Researcher: The target is a DUF2336 domain-containing protein from Lachnospiraceae: MFEKFGEFHSAEELNRAAAGLREEGDEASVFALAQENGLDREDAEDYLAGETEELATPALAAAGRITVWNREMNSQKTNPMERIAGQVILGMLQTMITDPDLAGAVMQNSSGPRAIYRAIREEARKHASGSGQNRMAVACGTDRQLKEIIRTYFLQPKKLRAKLAALYTVDGEGER

The starting nanobody, numbered sequentially along its chain, is: EVQLVESGGGLVQAGGSLRLSCVASGIIYEDSFLAWYRQPPGNERDWVATIWRDKTFYADSVKGRFTVSRDNAKNTLYLQMNSLEPEDTATYYCWDNFRNIWGQGTLVTVSS

In silico complex, binder last:
């Protein structure tokens, strides 16, 4: 990933690089920069034509990062379960990046969906009991809870373990 | 401990069909990744198919021929195998990813 232009940690850094290339008249490199950052060819075309002031908004840069992560997960010898979990997690993350704090955090993060999946799996395995009926019907929670886990990973990673552990606390059902 | 028990394996002619079952002795997580793997004789265990909630995923070698499904009320995972080929000969295992438990396996032999 990011072999031509390096990794950018914000939409601002990405846009600064694009502006420098455009000022030099190097349109081919603007297209390559956009592609390396998971942006559509039309995004680069609109930018070069002056239809937009910047190559990417924070949300668009984060969407591009999600695209890059999807490519990486699908083009490598990724463990099948990690690949599948990544598709689920990245699909949910895509619906959430209109939040500018989350979009910014996505751009600053290098690990993405593998770290989230492995944290979920580790916590579920702590709570897998072998005896009796196994009353727990939840491993990653509802869609809302999973979205909150994803958000917590990016915005408050030190709270991730507590957030995951809370899935196994049944409040109202949770006297345990 | 929750245990997984596969059944439905056997000898079948090429082009035939089999349906495998994997019954759990306890409640399976509704949102766990439940998978089928297979181990051909003398080879490593290969991923076949996974189900998560209402989503299914398949290895390229079985797409269009195999279908994974589950019945949560019966704690049972299924693998419908159609258009079987000799290369499908293997011991088939079910796996609950989040508990990290495997069944004992069921042998499928496809003769030409």
């Amino acid at each position: 990933m990011f072999e031509k232009f390096g990794e950018f940690h914000s939409a601002e850094e990405l846009n600064r690089a694009a502006a420098g290339l455009r000022e030099e008249g190097d349109e081919a490199s603007v297209f390559a920069l956009a592609q390396e950052n998971g942006l559509d060819r039309e995004d680069a075309e609109d930018y070069l034509a002056g239809e937009t002031e910047e190559l990417a908004t924070p949300a668009l840069a984060a969407a591009g990062r999600i695209t890059v992560w999807n490519r990486e997960m699908n083009s490598q010898k990724t463990n099948p379960m990690e690949r599948i979990a990544g598709q689920v997690i990245l699909g949910m993350l895509q619906t959430m990046i209109t939040d500018p704090d989350l979009a910014g955090a996505v751009m600053q993060n290098s690990s993405g969906p593998r770290a989230i999946y492995r944290a979920i799996r580790e916590e579920a395995r702590k709570h897998a009991s072998g005896s009796g009926q196994n009353r727990m019907a939840v491993a990653c929670g509802t869609d809302r809870q999973l979205k909150e886990i994803i958000r917590t990973y990016f915005l408050q990673p030190k709270k991730l373990r507590a957030k995951l552990a809370a899935l196994y606390t049944v409040d109202g059902e949770g006297e345990r | 401990e929750v245990q997984l028990v596969e059944s439905g394996g056997g000898l079948v002619q090429a082009g035939g069909s089999l349906r495998l079952s994997c019954v759990a002795s306890g409640i399976i997580y509704e949102d766990s990744f439940l998978a089928w793997y297979r181990q051909p004789p003398g080879n490593e265990r290969d991923w076949v198919a996974t189900i998560w909630r209402d989503k299914t995923f398949y290895a390229d070698s079985v797409k269009g021929r195999f279908t994974v499904s589950r019945d949560n009320a019966k704690n049972t995972l299924y693998l419908q195998m159609n258009s079987l080929e000799p290369e499908d000969t293997a011991t088939y295992y079910c796996w609950d990813n989040f508990r990290n438990i495997w069944g004992q396996g069921t042998l499928v032999t496809v003769s030409s």

Modeller: All structures and binding effects here are computed estimates, with no experimental test behind them.

Researcher: Is the predicted effect of the binder mutation p.Phe33Tyr on affinity positive, negative, or null?

Modeller: Strongly negative. In the parent, the best design so far, Phe33 of CDR1 rests against the target's helical residues Ile84, Ala85 and Tyr117. With tyrosine, no reliable binding pose emerges. The added hydroxyl may be hard to accommodate in this largely nonpolar patch.

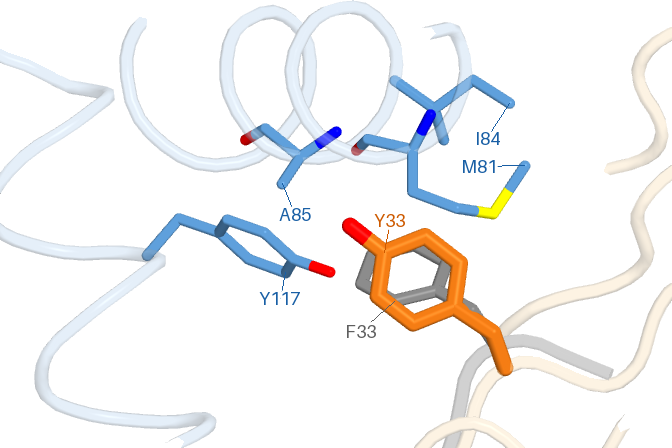
The p.Phe33Tyr candidate is overlaid on the parent's pose, with the old side chain gray, the new one orange, and target Met81, Ile84, Ala85 and Tyr117 blue. These views use one predicted model apiece and draw its polar contacts as dashes; the text counts only contacts that most of the models share.

Researcher: Does pairing p.Phe33Tyr with p.Phe98Trp raise, lower, or preserve binding?

Modeller: It lowers predicted binding sharply. Phe98 in CDR3 normally touches target Ile120, Arg121, Ala124 and Ala139, and makes a backbone hydrogen bond to target Arg125. This candidate cannot be placed with confidence. Since Tyr33 alone has that effect, I learn little about the larger tryptophan ring.

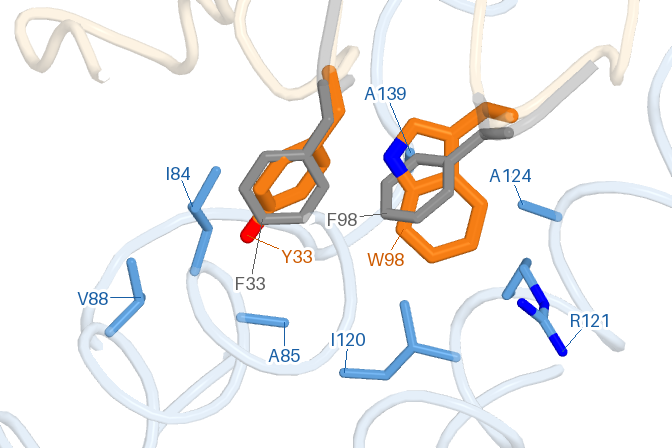
Mutations p.Phe33Tyr and p.Phe98Trp are overlaid on the parent's pose near target Ile84, Ala85, Ile120 and Ala124.

Researcher: How does p.Phe98Tyr alone change binding?

Modeller: It severely erodes predicted binding. One extra hydroxyl leaves the binder without a convincing pose. I infer that the surface around target Ile120 and Ala124 prefers a nonpolar ring, since burying a hydroxyl is costly without a hydrogen-bond partner.

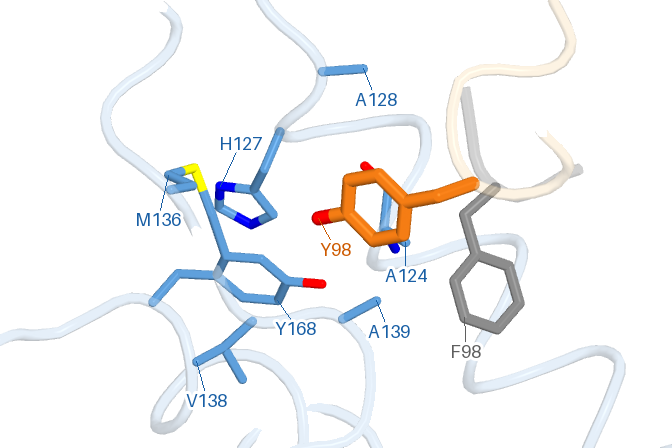
Mutation p.Phe98Tyr is superimposed on the parent's pose beside target Ala124, Met136 and Ala139.

Researcher: My colleague thinks a candidate with p.Asp31Tyr and p.Thr50Met binds more poorly than the parent. Is that true?

Modeller: Yes, much more poorly in the prediction. Asp31 in CDR1 hydrogen-bonds to the target's loop backbone at Ala139, Cys140 and Gly141, while Thr50 in CDR2 meets target Met81 and Ile84. Both replacements are bulkier and may crowd these sites, but there is no dependable pose and I cannot separate their effects.

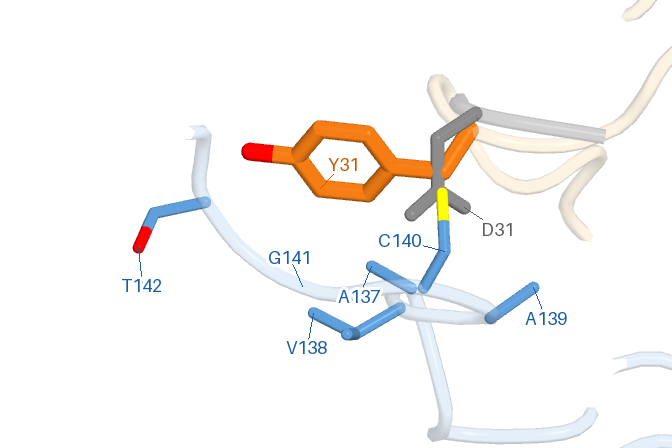
Mutation p.Asp31Tyr is overlaid on the parent's pose along target Ala137 to Thr142.

Researcher: Could p.Gly26Ala with p.Asp31Thr weaken the interaction?

Modeller: Yes, it is predicted to weaken it greatly. Gly26 in CDR1 has no steady target contact, though glycine permits backbone shapes that alanine resists. Threonine might also miss the hydrogen bonds of binder Asp31. The pose is too uncertain to confirm either idea.

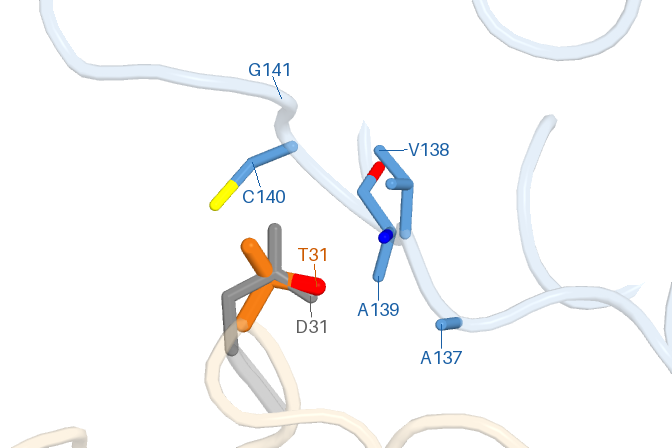
Mutation p.Asp31Thr is superimposed on the parent's pose beside target Ala139, Cys140 and Gly141.

Researcher: Do p.Gly26Gln and p.Glu30Met make the binder stickier?

Modeller: No, it is modelled as far less sticky. In the parent's CDR1, Glu30 only grazes target Ala137 and Gly26 has no lasting partner, yet this candidate finds no trustworthy pose. The direct contacts do not explain the loss.

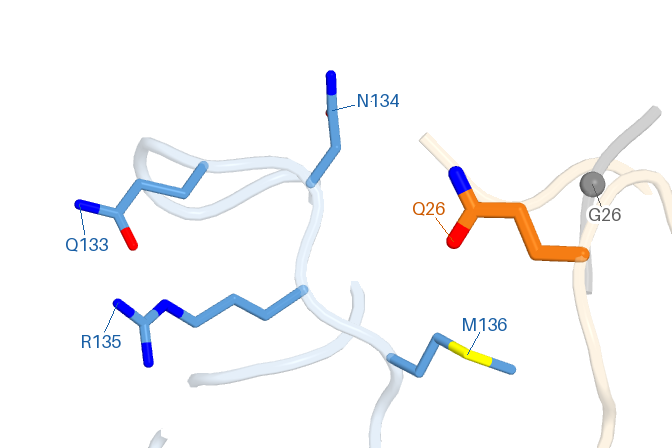
Mutation p.Gly26Gln is shown with target Gln133, Asn134, Arg135 and Met136.

Researcher: Is the effect of p.Asp31Val with p.Asn97Asp positive, negative, or null?

Modeller: Positive for predicted affinity, so this candidate becomes the parent. Val31 gives up aspartate's hydrogen bonds and lies against target Met136, Ala137 and Cys140, while binder Tyr29 loses touch with that alanine. In CDR3, Asp97 keeps asparagine's hydrogen bond to target Tyr117 and backbone hydrogen bond to target Arg125, and adds a salt bridge to that arginine. Adding a complementary charge at almost constant shape plausibly helps, as may valine's nonpolar packing, but neither mutation is tested alone.

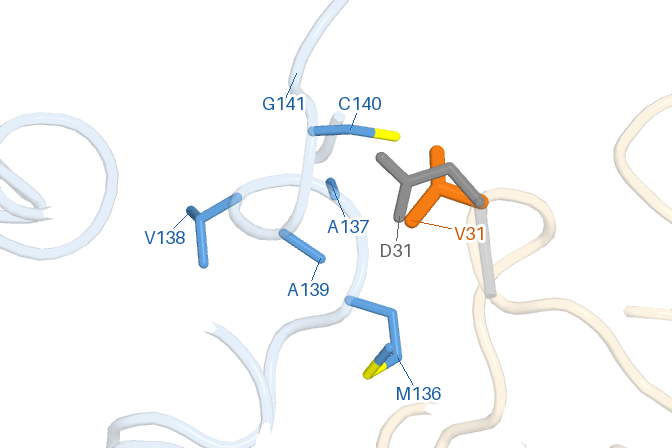
Mutation p.Asp31Val is shown against the target loop from Met136 to Gly141.

Researcher: Do p.Asp97Phe and p.Phe98Tyr raise, lower, or preserve this parent's binding?

Modeller: They lower predicted binding steeply. The pose shifts, and Phe97 trades aspartate's polar bonds for packing against target Met81, Tyr117, Ile120 and Arg121. The latter two previously meet binder Phe98, whose replacement now sits by target Cys140 and makes a backbone hydrogen bond to target Tyr168. The new packing apparently cannot compensate for the rearranged CDR3 contacts.

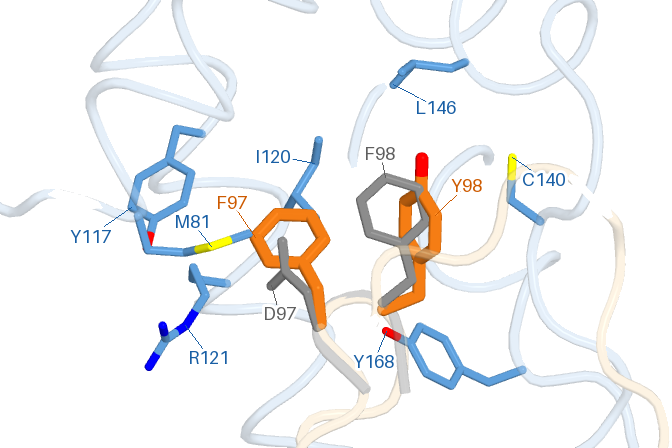
Mutations p.Asp97Phe and p.Phe98Tyr appear near target Tyr117, Ile120, Cys140 and Tyr168, with the parent overlaid on the new pose.

Researcher: Briefly, how do p.Asp97Leu and p.Arg99Leu change binding?

Modeller: They badly erode modelled binding. The binder shifts, and Leu97 touches target Met81 and makes a backbone hydrogen bond to target Arg121, abandoning target Tyr117 and Arg125. Binder position 99, also in CDR3, moves from target Ala128 to Ala124 and Ala137. I suspect the lost aspartate bonds, which a leucine side chain cannot replace.

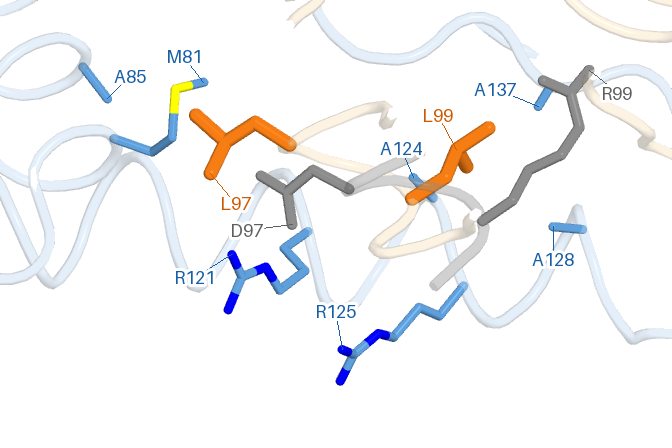
Mutations p.Asp97Leu and p.Arg99Leu are shown with target Met81, Arg121, Ala124, Arg125 and Ala137.

Researcher: My colleague expects p.Arg99Leu alone to bind more poorly than the parent. What is your opinion?

Modeller: No, predicted binding is comparable, and the parent stays. Leucine touches target Ala128 as arginine does, with some reshuffled packing elsewhere, so the positive charge seems dispensable. This points to p.Asp97Leu, alone or in combination, as the problem in the previous candidate.

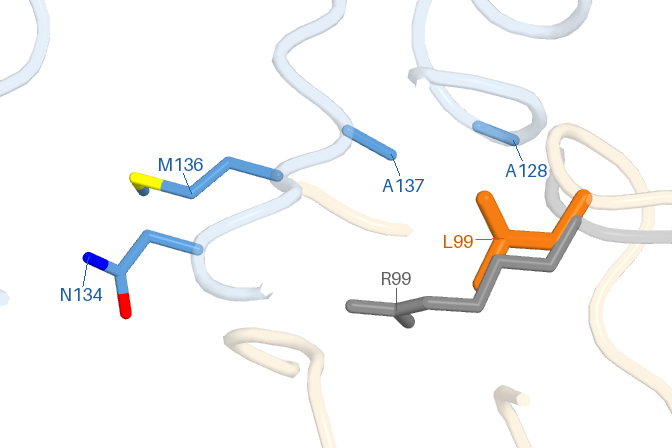
Mutation p.Arg99Leu is shown near target Ala128, Asn134, Met136 and Ala137.

Researcher: Could p.Thr50Leu with p.Arg53Asn weaken the interaction?

Modeller: Yes, a large loss is expected. Arg53 in CDR2 forms a salt bridge with target Asp143 and a hydrogen bond to the backbone of target Gly141. Asparagine lacks that charge and reach, and Leu50 may crowd target Met81 and Ile84. No credible pose emerges, and either mutation could be responsible.

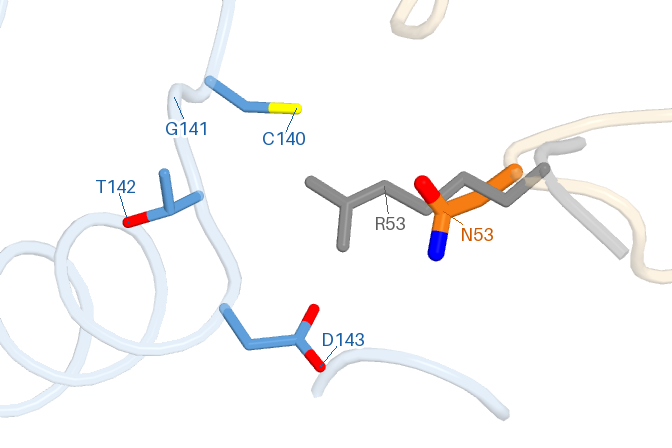
Mutation p.Arg53Asn is overlaid on the parent's pose beside target Cys140 to Asp143.

Researcher: Does p.Arg99Trp make the binder stickier?

Modeller: No, far less sticky by prediction. Tryptophan only brushes target Ala128. Meanwhile, binder Asp97 loses both bonds to target Arg125 and pairs with target Arg121, and binder Phe98 leaves target Ile120. Since leucine is tolerated here, the bulky ring probably disturbs its CDR3 neighbours.

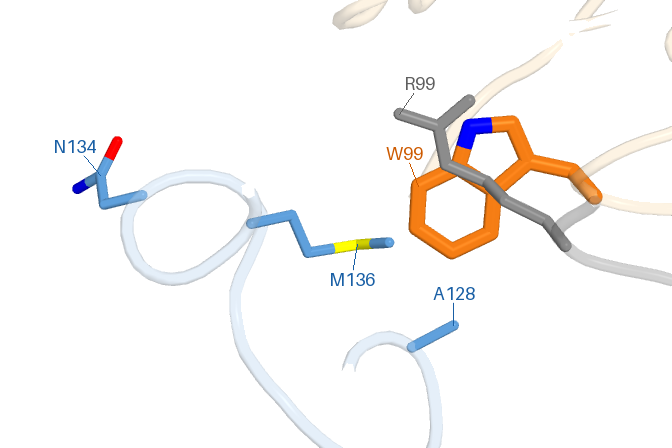
Mutation p.Arg99Trp is shown with target Ala128, Asn134 and Met136.

Researcher: Is the effect of p.Tyr29Trp with p.Arg99Glu positive, negative, or null?

Modeller: Strongly negative, as modelled. Tyr29 in CDR1 touches target Arg135 and Met136, whereas tryptophan keeps only the arginine. Glu99 exchanges the contact with target Ala128 for a salt bridge to that same arginine, but binder Asp97 and Phe98 again lose target Arg125 and Ile120, respectively. The new charge pair may come at the expense of more useful contacts.

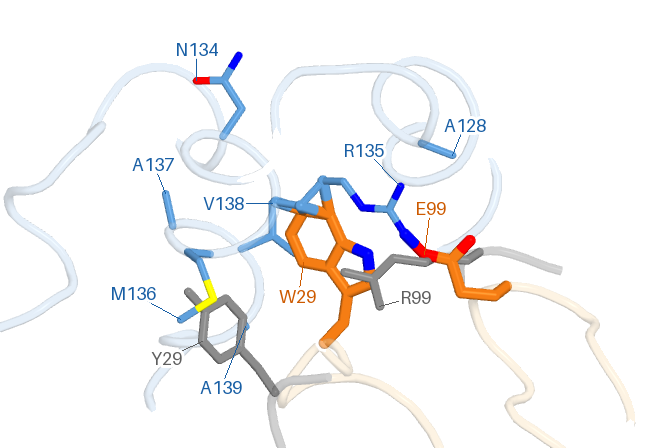
Mutations p.Tyr29Trp and p.Arg99Glu are shown near target Ala128, Arg135 and Met136.

Researcher: Do p.Thr50Tyr and p.Asn100Gly raise, lower, or preserve binding?

Modeller: They lower computed binding greatly, leaving no well-defined pose. Tyrosine may be too large for threonine's place beside target Met81 and Ile84. Glycine removes the side chain of Asn100, which lies against target Arg125, and could loosen CDR3. Their separate costs are unknown.

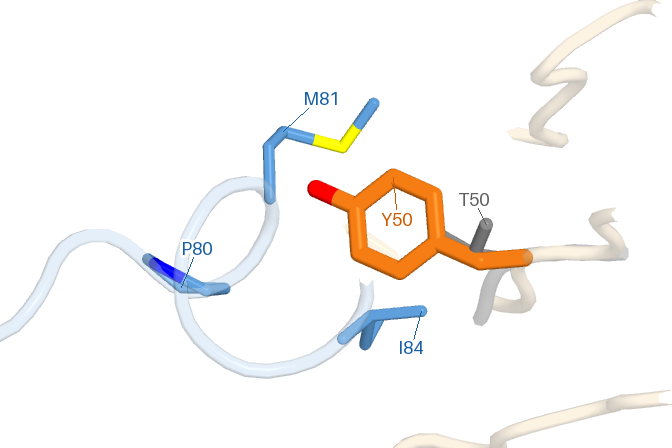
Mutation p.Thr50Tyr is shown beside target Pro80, Met81 and Ile84.

Researcher: How, in short, do p.Phe33Arg and p.Thr50Gly change binding?

Modeller: They erode predicted binding heavily. Both original residues cover target Met81 and Ile84, and without them the binder has no reliable placement. Putting a charge against this hydrophobic patch while removing nearby packing is probably a poor match.

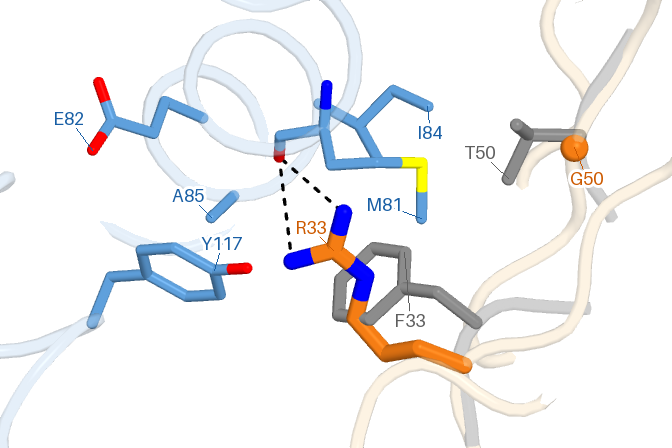
Mutations p.Phe33Arg and p.Thr50Gly are shown with target Met81, Ile84, Ala85 and Tyr117.

Researcher: Is it true, as my colleague suspects, that p.Trp95Ile binds more poorly than the parent?

Modeller: No, binding is predicted to be similar, and the parent is retained. Trp95 in CDR3 touches target Met81, while isoleucine has no consistent partner. The pose shifts and binder Ala35 and Tyr37 reach that methionine, perhaps compensating. The salt bridge from binder Asp97 to target Arg125 also disappears, so it seems not to be essential in every pose.

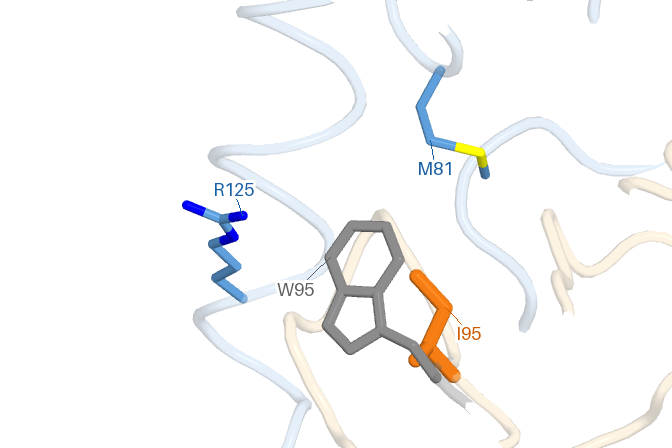
Mutation p.Trp95Ile is shown with target Met81 and Arg125.

Researcher: Could p.Phe33His with p.Phe98Leu weaken the interaction?

Modeller: Yes, it is expected to weaken it. His33 hydrogen-bonds to target Tyr117 and the backbone of target Met81, but gives up packing against target Ile84 and Ala85. Leu98 keeps target Ala124 while moving from target Ile120 and Arg121 toward Arg125 and Ala128. Binder Asp97 also switches its salt bridge to target Arg121. The new bonds seemingly do not repay the lost phenylalanine contacts.

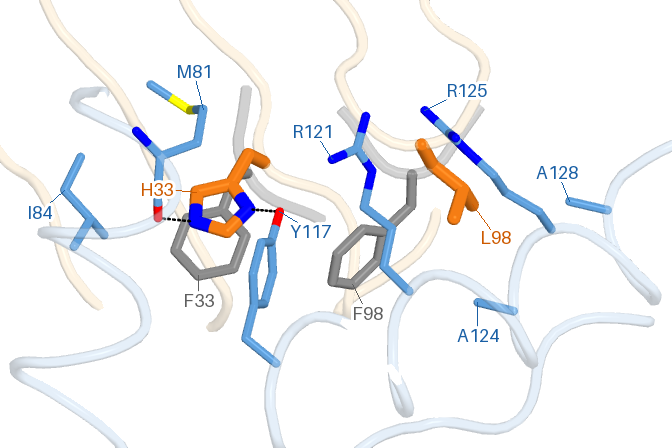
Mutations p.Phe33His and p.Phe98Leu are shown near target Met81, Tyr117, Ala124 and Arg125.

Researcher: Does p.Tyr29Ser make the binder stickier?

Modeller: Yes, it is predicted to be stickier, and the mutation is kept. Serine retains target Met136 but drops target Arg135, while binder Trp52 gains contact with target Ala85. A small side chain may let CDR1 settle more easily against the target loop, though the contacts alone do not establish why.

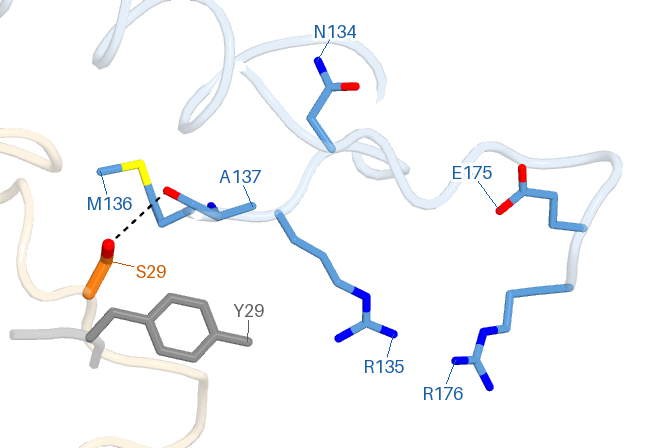
Mutation p.Tyr29Ser is shown beside target Asn134, Arg135, Met136 and Ala137.

Researcher: Which design is best overall?

Modeller: The one carrying p.Tyr29Ser, p.Asp31Val and p.Asn97Asp. It is predicted to bind far better than the start, with moderate confidence in its interface: EVQLVESGGGLVQAGGSLRLSCVASGIISEVSFLAWYRQPPGNERDWVATIWRDKTFYADSVKGRFTVSRDNAKNTLYLQMNSLEPEDTATYYCWDDFRNIWGQGTLVTVSS

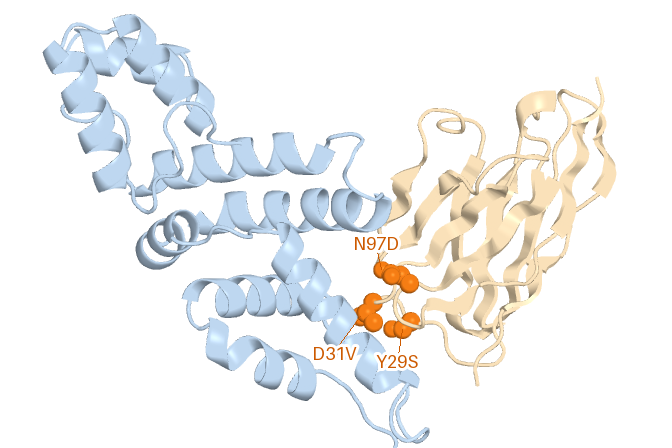
The final complex shows the target in pale blue and the binder in pale orange, with side chains that differ from the start as orange spheres.

Researcher: What does this target want from a binder?

Modeller: The predictions favor largely nonpolar cover for target Met81, Ile84, Ala85 and Val88, supplied by binder Phe33, Trp47, Trp52, Phe57 and a compact Thr50. They also favor binder Phe98 against target Ile120 and Ala124, binder Asp97 bonded to target Tyr117 and Arg125, and binder Arg53 opposite target Asp143. Along the target loop, they prefer a small Ser29 and accept a nonpolar Val31, although support for Val31, Thr50, Arg53 and Asp97 comes from paired mutations.

Binder position 95 tolerates isoleucine and 99 tolerates leucine, without predicted gain. The predictions argue against adding a hydroxyl to Phe33 or Phe98 and against tryptophan at 99. Less directly, they discourage bulk at 50, hydrophobic replacements for Asp97, and replacing Gly26.